Side-chain substitutions in a minibinder against a Streptomyces SsgA family regulator

The starting design is an 85-residue minibinder with an aromatic-rich N-terminal loop and three helices, set against an SsgA family sporulation and cell division regulator from Streptomyces. All structures and binding effects are computed, not measured.

Target sequence: MPGIVQKSTDARLIASRLRRSVPVTLRYEEADPLAVHLGFPSEATLDETPITWTFSRDLLERGLAAPAGRGDVHIWPGGPERTVIEFDAPQGRALVEFDETSLRRFLGRTEEAVPPGEEDVTGEVDRGLAEILGSGEGSTPSP

Starting design: MKKFFYYFFFFKKPNSPKDKFIYLLRKAFAVGEKIQERFIKKLVERIAENEKLEKLLEELAKELSGQDKEMAEFILEEVKKYKSQ

Folding the sequences together gives this model.
């Protein structure tokens, strides 16, 4: 509960020839306040491994209201109470349909936890740069 | 201030210094205008204070393409401006 907003929702995969509904985990961490995470179970992926897709919280908010996205992630209203998220990256492509109300409730709870505009920007920058300087510079990855 | 509405996507947690830098850049440019301005200002200040970070950003700007390259080049230019004050 502290620092995490999480819920499960059913989503419909609209991949080219497969149409199925799978439970997707929606997750938000106050320690990573600019991002949202969508967890897909192994049965929903082609290689049968679980996948987490991470993208901007701001993109989710914009895409619920109108078509949004200029990169690997596009989000738009797919009709009454429906939202479509398209992932188009070198790792693969997918189309996923969500219940709009479920996404809005999730987003609302993240905004109660960390209001938009109140994200700790200095903390984000300092943590991010410290990780670049300290954790990956060949000091730790070797046994 | 130049506006990018870049939308970051990572399949898994970034694990190299370069991937972590790309993640941070994408995050900075994937936020609303007011937060973006504050984020970029702080990022520029911190990089200007650390030559190792500036060198790494220069390397990224040479290696990257597309919007990632544009973001890296934008920040690098702002660092140069900051240091000229």
């Amino acid at each position: 509960m502290p620092g995490i907003v999480q819920k499960s929702t059913d989503a419909r995969l609209i991949a080219s020839r497969l149409r199925r509904s799978v439970p997707v985990t929606l997750r938000y961490e106050e320690a990573d306040p600019l991002a949202v995470h969508l967890g897909f179970p192994s049965e929903a992926t082609l290689d049968e491994t679980p996948i987490t897709w991470t993208f901007s919280r701001d993109l989710l908010e914009r895409g619920l209201a109108a078509p949004a996205g200029r990169g690997d992630v596009h989000i738009w209203p797919g009709g009454p109470e429906r939202t479509v998220i398209e992932f188009d990256a070198p790792q693969g492509r997918a189309l996923v349909e969500f219940d709009e109300t479920s996404l809005r409730r999730f987003l609302g709870r993240t905004e109660e936890a960390v209001p938009p505009g109140e994200e700790d920007v200095t903390g984000e920058v300092d943590r991010g740069l410290a990780e670049i300087l300290g954790s990956g510079e060949g000091s730790t990855p070797s046994p | 201030m130049k506006k990018f509405f870049y939308y970051f996507f990572f399949f898994k947690k970034p694990n190299s210094p370069k991937d972590k830098f790309i993640y941070l850049l994408r995050k900075a440019f994937a936020v609303g205008e007011k937060i973006q301005e504050r984020f970029i200002k702080k990022l520029v200040e911190r990089i200007a204070e650390n030559e190792k970070l500036e060198k790494l950003l220069e390397e990224l700007a040479k290696e990257l393409s597309g919007q990632d390259k544009e973001m890296a080049e934008f920040i690098l230019e702002e660092v140069k401006k900051y240091k000229s004050q």

Binder Leu24, Phe39, Leu43 and Leu53 lie along a target helix bearing Val121, Val125, Leu129 and Leu133. Binder Lys27 forms salt bridges with target Asp32 and Glu124, and binder Arg46 with target Asp126. From the N-terminal loop, Phe11 reaches target Ile51 on a strand. This design is the first lead.

1. Glutamate in place of Lys20 makes no predicted difference. This first-helix position still touches target Glu131 and Ile132, but loses its hydrogen bond to Ser135 and brings a like charge near Glu131. The pose shifts, which may accommodate the reversal. The lead is unchanged.

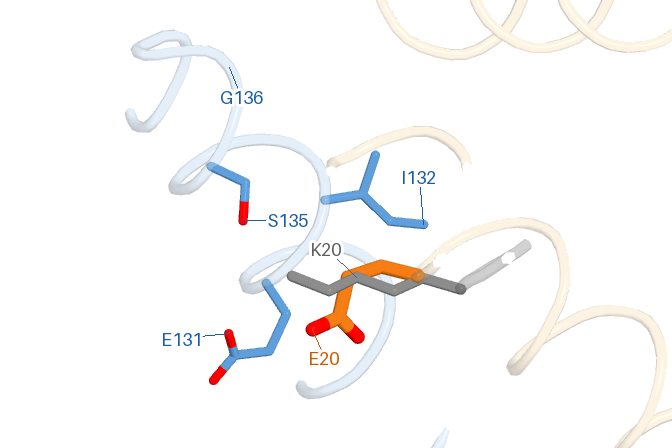
Glutamate (orange) in place of Lys20 (gray), with target Glu131, Ile132 and Ser135 (blue). Here and below, any dashes link polar atoms that lie close in one sampled model; the discussion ignores those that don't recur across predictions.

2. Leucine in place of Tyr7, with histidine in place of Phe21, is expected to leave the complex about as strong. Loop position 7 only grazes the target around Val73 with either residue, and the histidine ring takes over phenylalanine's contact with target Ile132. Neither is kept.

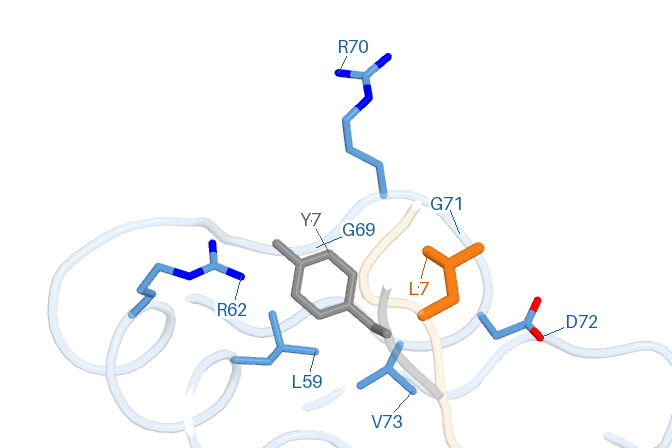
Leucine in place of Tyr7, with target Arg70, Gly71, Asp72 and Val73.

3. Given tryptophan in place of Phe39, the model expects unaltered binding. The larger ring on the second helix covers the same target residues, Leu34, Val121, Glu124 and Val125, so extra bulk apparently adds little. Phenylalanine stays.

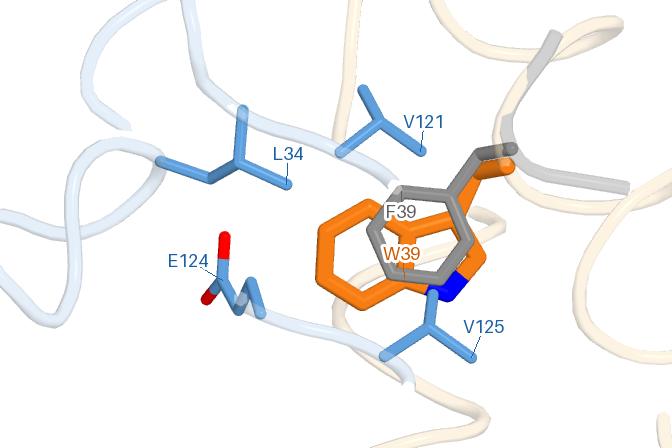
Tryptophan in place of Phe39, with target Leu34, Val121, Glu124 and Val125.

4. With phenylalanine in place of Tyr7 and leucine in place of Phe11, the binder is predicted to be neither tighter nor weaker. Phe7 settles against target Leu59 and Gly69, while Leu11 retains target Ile51 and adds Gln91. The added loop contacts bring no net benefit, and the pair is dropped.

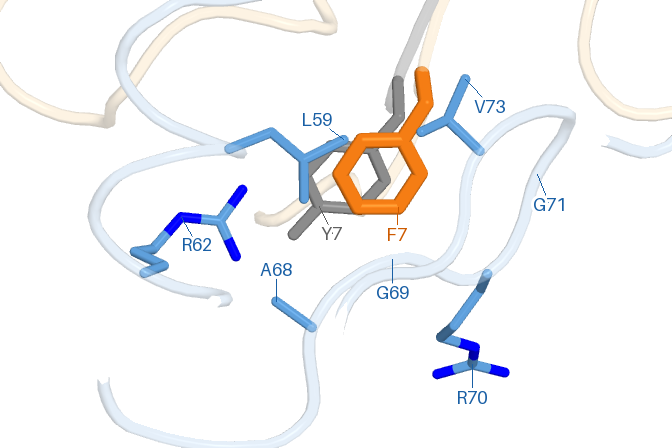
Phenylalanine in place of Tyr7, with target Leu59, Gly69 and Val73.

5. Arginine in place of Phe10 is modelled to bind the target no differently. Both side chains only brush target Thr52, which probably explains why a charge can replace a ring here. The starting design remains the current lead.

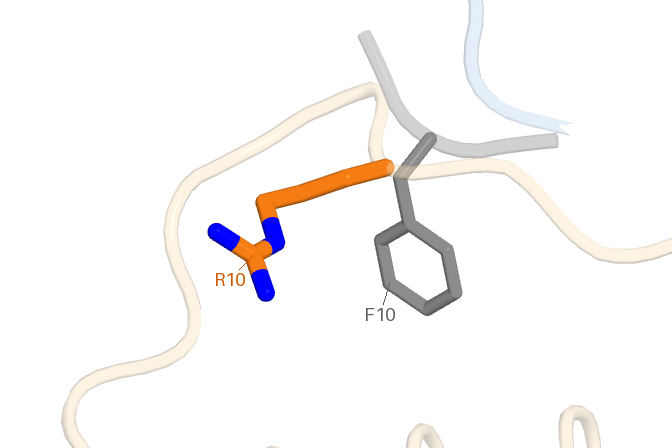
Arginine in place of Phe10, with no target residue near enough to draw.

6. For phenylalanine in place of Arg46, the prediction is no difference. The salt bridge from the second helix to target Asp126 disappears, while contact with target Leu129 persists. The bridge seems dispensable, or nonpolar contact offsets its loss. The substitution is not retained.

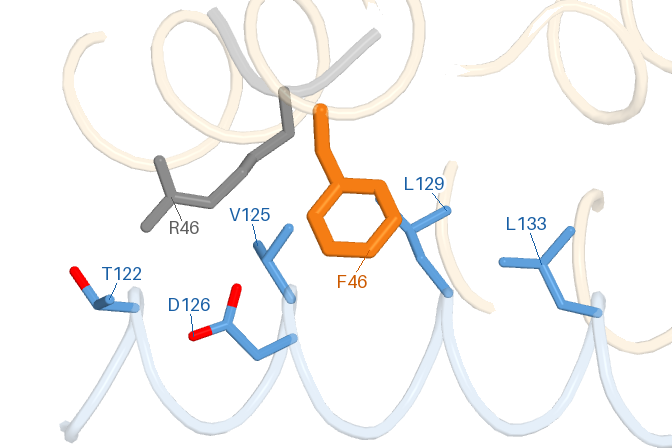
Phenylalanine in place of Arg46, with target Asp126 and Leu129.

7. Glutamate in place of Leu24 is expected to leave binding essentially unchanged. The first-helix residue keeps target Gly128, loses Leu129 and sits near the like charge of Glu124. That chemistry looks unfavorable, and the contacts do not explain the tolerance. Leucine stays.

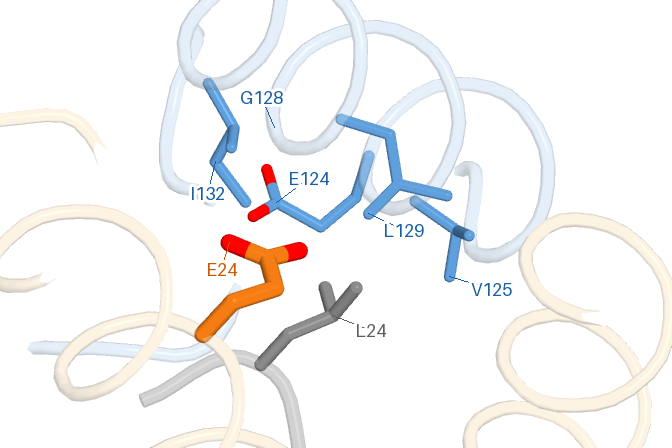
Glutamate in place of Leu24, with target Glu124, Gly128 and Leu129.

8. Given tyrosine in place of Phe8 and methionine in place of Pro17, the model expects similar binding. In a shifted pose, position 8 gives up its faint contact with target Thr54, while Met17 in the first helix lies more fully against target Ile132 and Ser135. Neither carries forward.

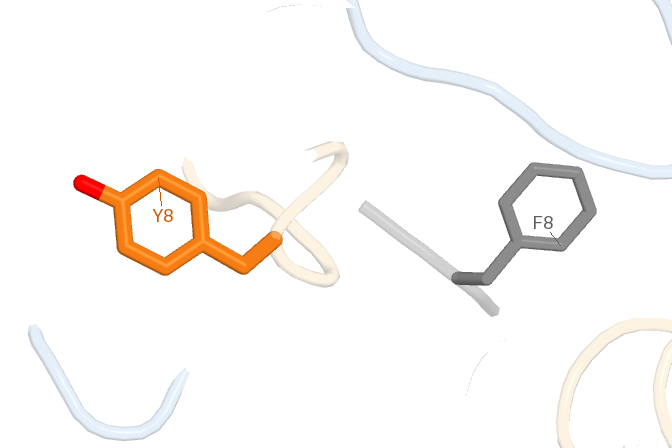
Tyrosine in place of Phe8, with the old binder overlaid on the new pose and no target residue near enough to draw.

9. Once serine is introduced in place of Gly32, the design becomes a tighter binder in the prediction. The serine, in the loop after the first helix, only skims target Asp58. However, the pose shifts: binder Tyr7 and Phe11 make backbone-to-backbone hydrogen bonds with target Ser56 and Thr52, and binder Phe5 meets target Arg70. Serine is less flexible than glycine and may favor a pose that pairs the N-terminal loop with the target strand. This variant becomes the current lead.

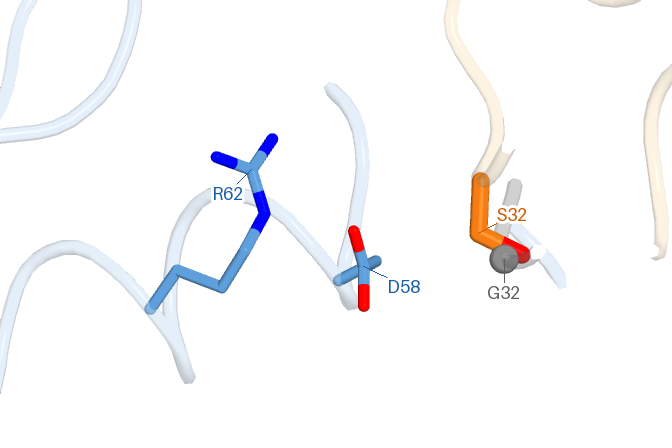
Serine in place of Gly32, with target Asp58 and Arg62.

10. Tyrosine in place of Phe5 is predicted to bind no differently from the current lead. Either ring rests on target Arg70. The backbone bonds to target Ser56 and Thr52 disappear without evident cost, so they alone are unlikely to explain the previous gain. Phe5 stays.

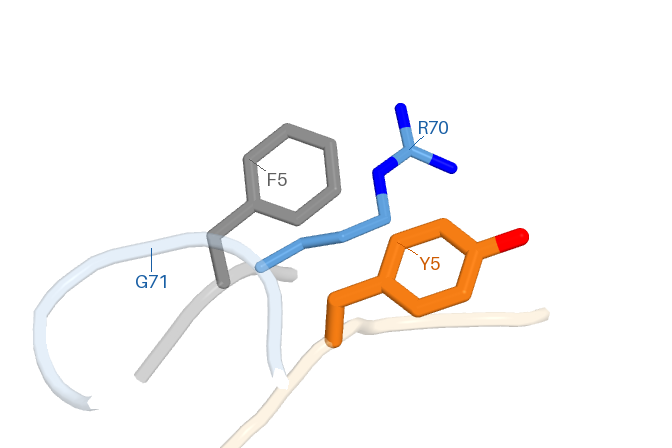
Tyrosine in place of Phe5, with target Arg70 and Gly71.

11. For alanine in place of Val31, the prediction is better binding. Valine presses on target Leu34, whereas alanine hardly reaches it. Binder Arg38 gains a hydrogen bond to the backbone of target Gly117, although binder Lys27 and Leu43 lose some packing. A smaller side chain may let this loop seat more comfortably. Ala31 joins Ser32 in the current lead.

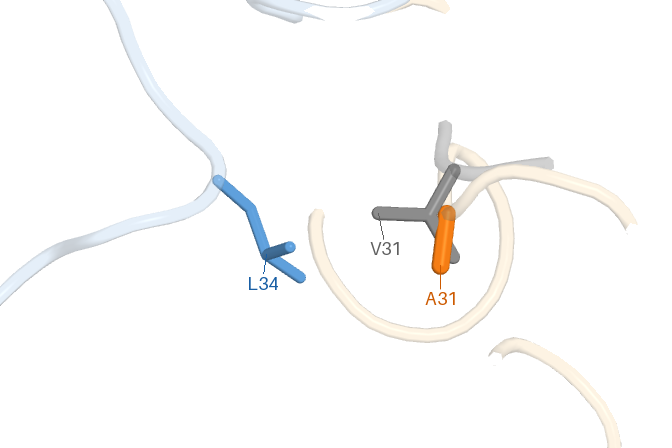
Alanine in place of Val31, with target Leu34.

12. Phenylalanine in place of Ala31 is expected to weaken the complex greatly. The ring contacts target Leu34 and Ser56, but binder Tyr23 loses its hydrogen bond to target Asp32, and binder Ile35 and Arg38 lose their hold on target Gly117. With alanine outperforming both larger residues, the likely cause is crowding. Alanine stays.

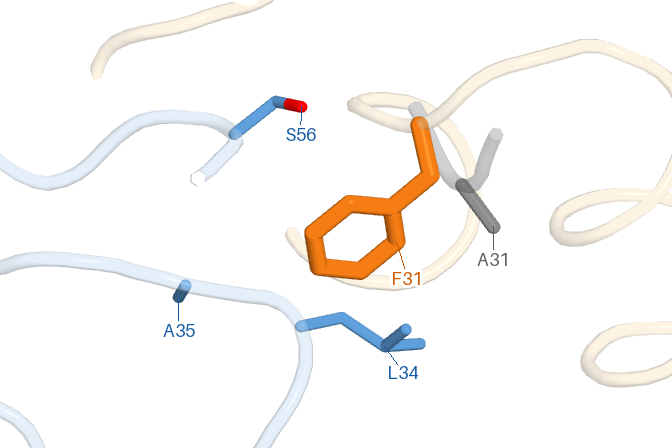
Phenylalanine in place of Ala31, with target Leu34, Ala35 and Ser56.

13. Given serine in place of Ile35, the model expects diminished binding. Isoleucine, in the same binder loop, covers target Leu34, Gly117 and Glu119; serine offers only a hydrogen bond to Glu119. That bond apparently cannot repay the lost nonpolar surface, and isoleucine is retained.

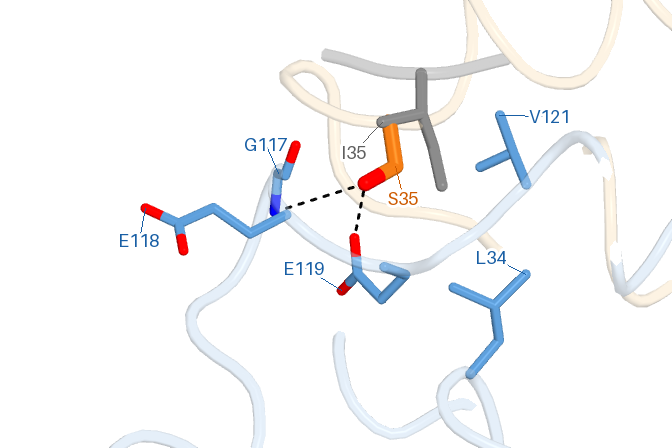
Serine in place of Ile35, with target Leu34, Gly117 and Glu119.

14. With tyrosine in place of Phe5 and threonine in place of Ala30, predicted binding is neither tighter nor weaker. Position 5 again lies on target Arg70, and position 30, ending the first helix, stays at the fringe of target Ser56. The current lead stands.

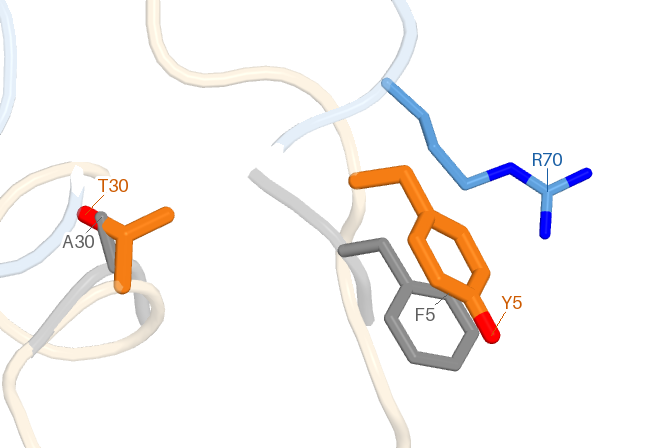
Tyrosine in place of Phe5 and threonine in place of Ala30, with target Arg70.

15. Leucine in place of Phe39, with methionine in place of Arg46, is modelled to make the design bind better. Leu39 keeps target Val121 and Glu124 but releases Leu34 and Val125. Met46 keeps target Val125 and Leu129 without the Asp126 salt bridge. Elsewhere, the backbones of binder Tyr7 and Phe8 gain hydrogen bonds to target Asp72. Aliphatic side chains may fit this helix face better, but neither substitution is tested alone, so credit cannot be divided. Both enter the current lead.

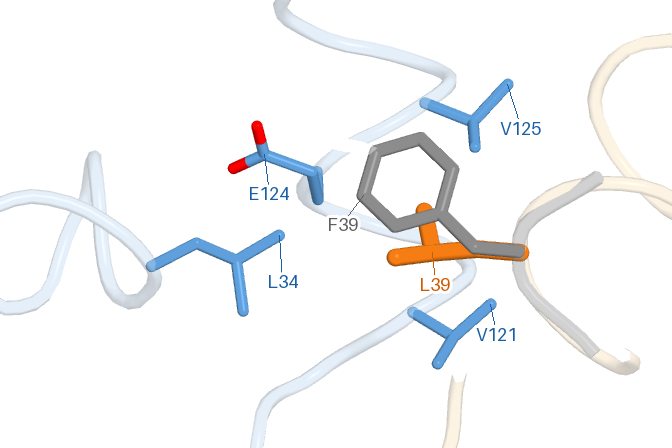
Leucine in place of Phe39, with target Leu34, Val121, Glu124 and Val125.

16. For tyrosine in place of Ile35, the prediction is much worse binding. Tyrosine keeps the contacts with target Gly117 and Glu119 and hydrogen-bonds to both. Yet binder Tyr7 loses its bonds to target Ser56 and Asp72 and its packing on Val73, while binder Phe8 gains contacts around target Thr54. The large ring may disturb the wider fit; as with serine, new hydrogen bonds seem no replacement for isoleucine's shape. Ile35 stays.

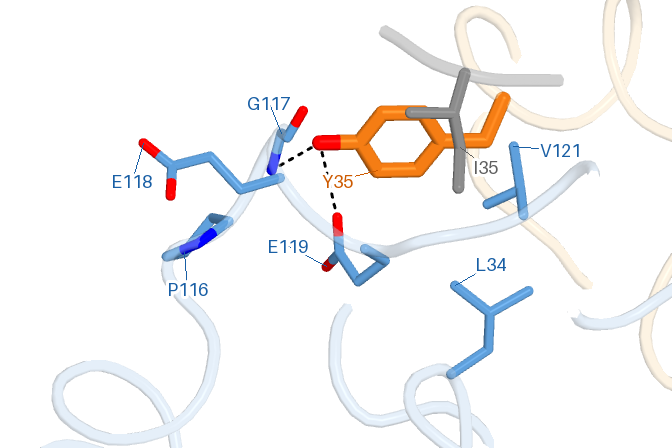
Tyrosine in place of Ile35, with target Gly117 and Glu119.

17. Phenylalanine in place of Tyr7, with lysine in place of Ala30, is expected to weaken the complex. Lys30 makes a backbone hydrogen bond to target Ser56, but the pose shifts. Position 7 leaves target Ser56, Leu59, Gly69, Asp72 and Val73 for Ala94, and binder Phe8 loses target Trp53. Displacement of the N-terminal loop is a plausible cause, though neither substitution can be singled out. Neither is kept.

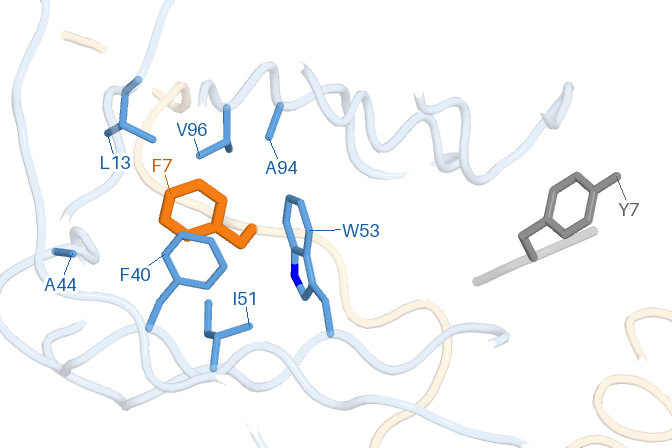
Phenylalanine in place of Tyr7, with the old binder overlaid on the new pose, near target Ile51, Trp53 and Ala94.

The best design is variant 15, carrying Ala31, Ser32, Leu39 and Met46. Its predicted binding is far better than that of the start, and its interface is modelled with confidence.

Final design: MKKFFYYFFFFKKPNSPKDKFIYLLRKAFAASEKIQERLIKKLVEMIAENEKLEKLLEELAKELSGQDKEMAEFILEEVKKYKSQ

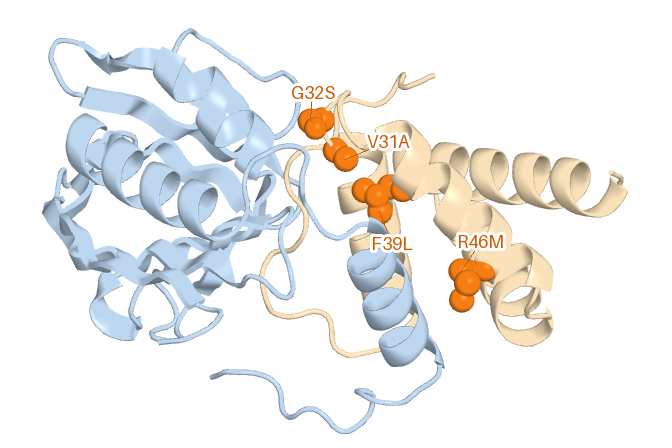
The final complex, with the target pale blue, the binder pale orange and the side chains that differ from the start as orange spheres.

The predictions favor a binder that holds both the target's helix and its strands. Along the helix, nonpolar binder Leu24, Leu39, Leu43, Met46 and Leu53 cover the face from target Val121 to Leu133. Binder Lys27 pairs with target Asp32 and Glu124, whereas a salt bridge to Asp126 appears unnecessary. On the strands, aromatic binder residues 7 to 11 combine backbone hydrogen bonds to target Thr54 and Ser56 with packing around Ile51, Trp53, Phe55 and Val73.

The clearest predicted preferences lie in the binder's connecting loop: a small residue at 31 beside target Leu34, serine over glycine at 32, and a medium-sized nonpolar residue at 35 against target Gly117 and Glu119. The predictions disfavor aromatic rings at 31 or 35, a small polar residue at 35, and changes that draw Tyr7 away from its site beside target Ser56 and Val73.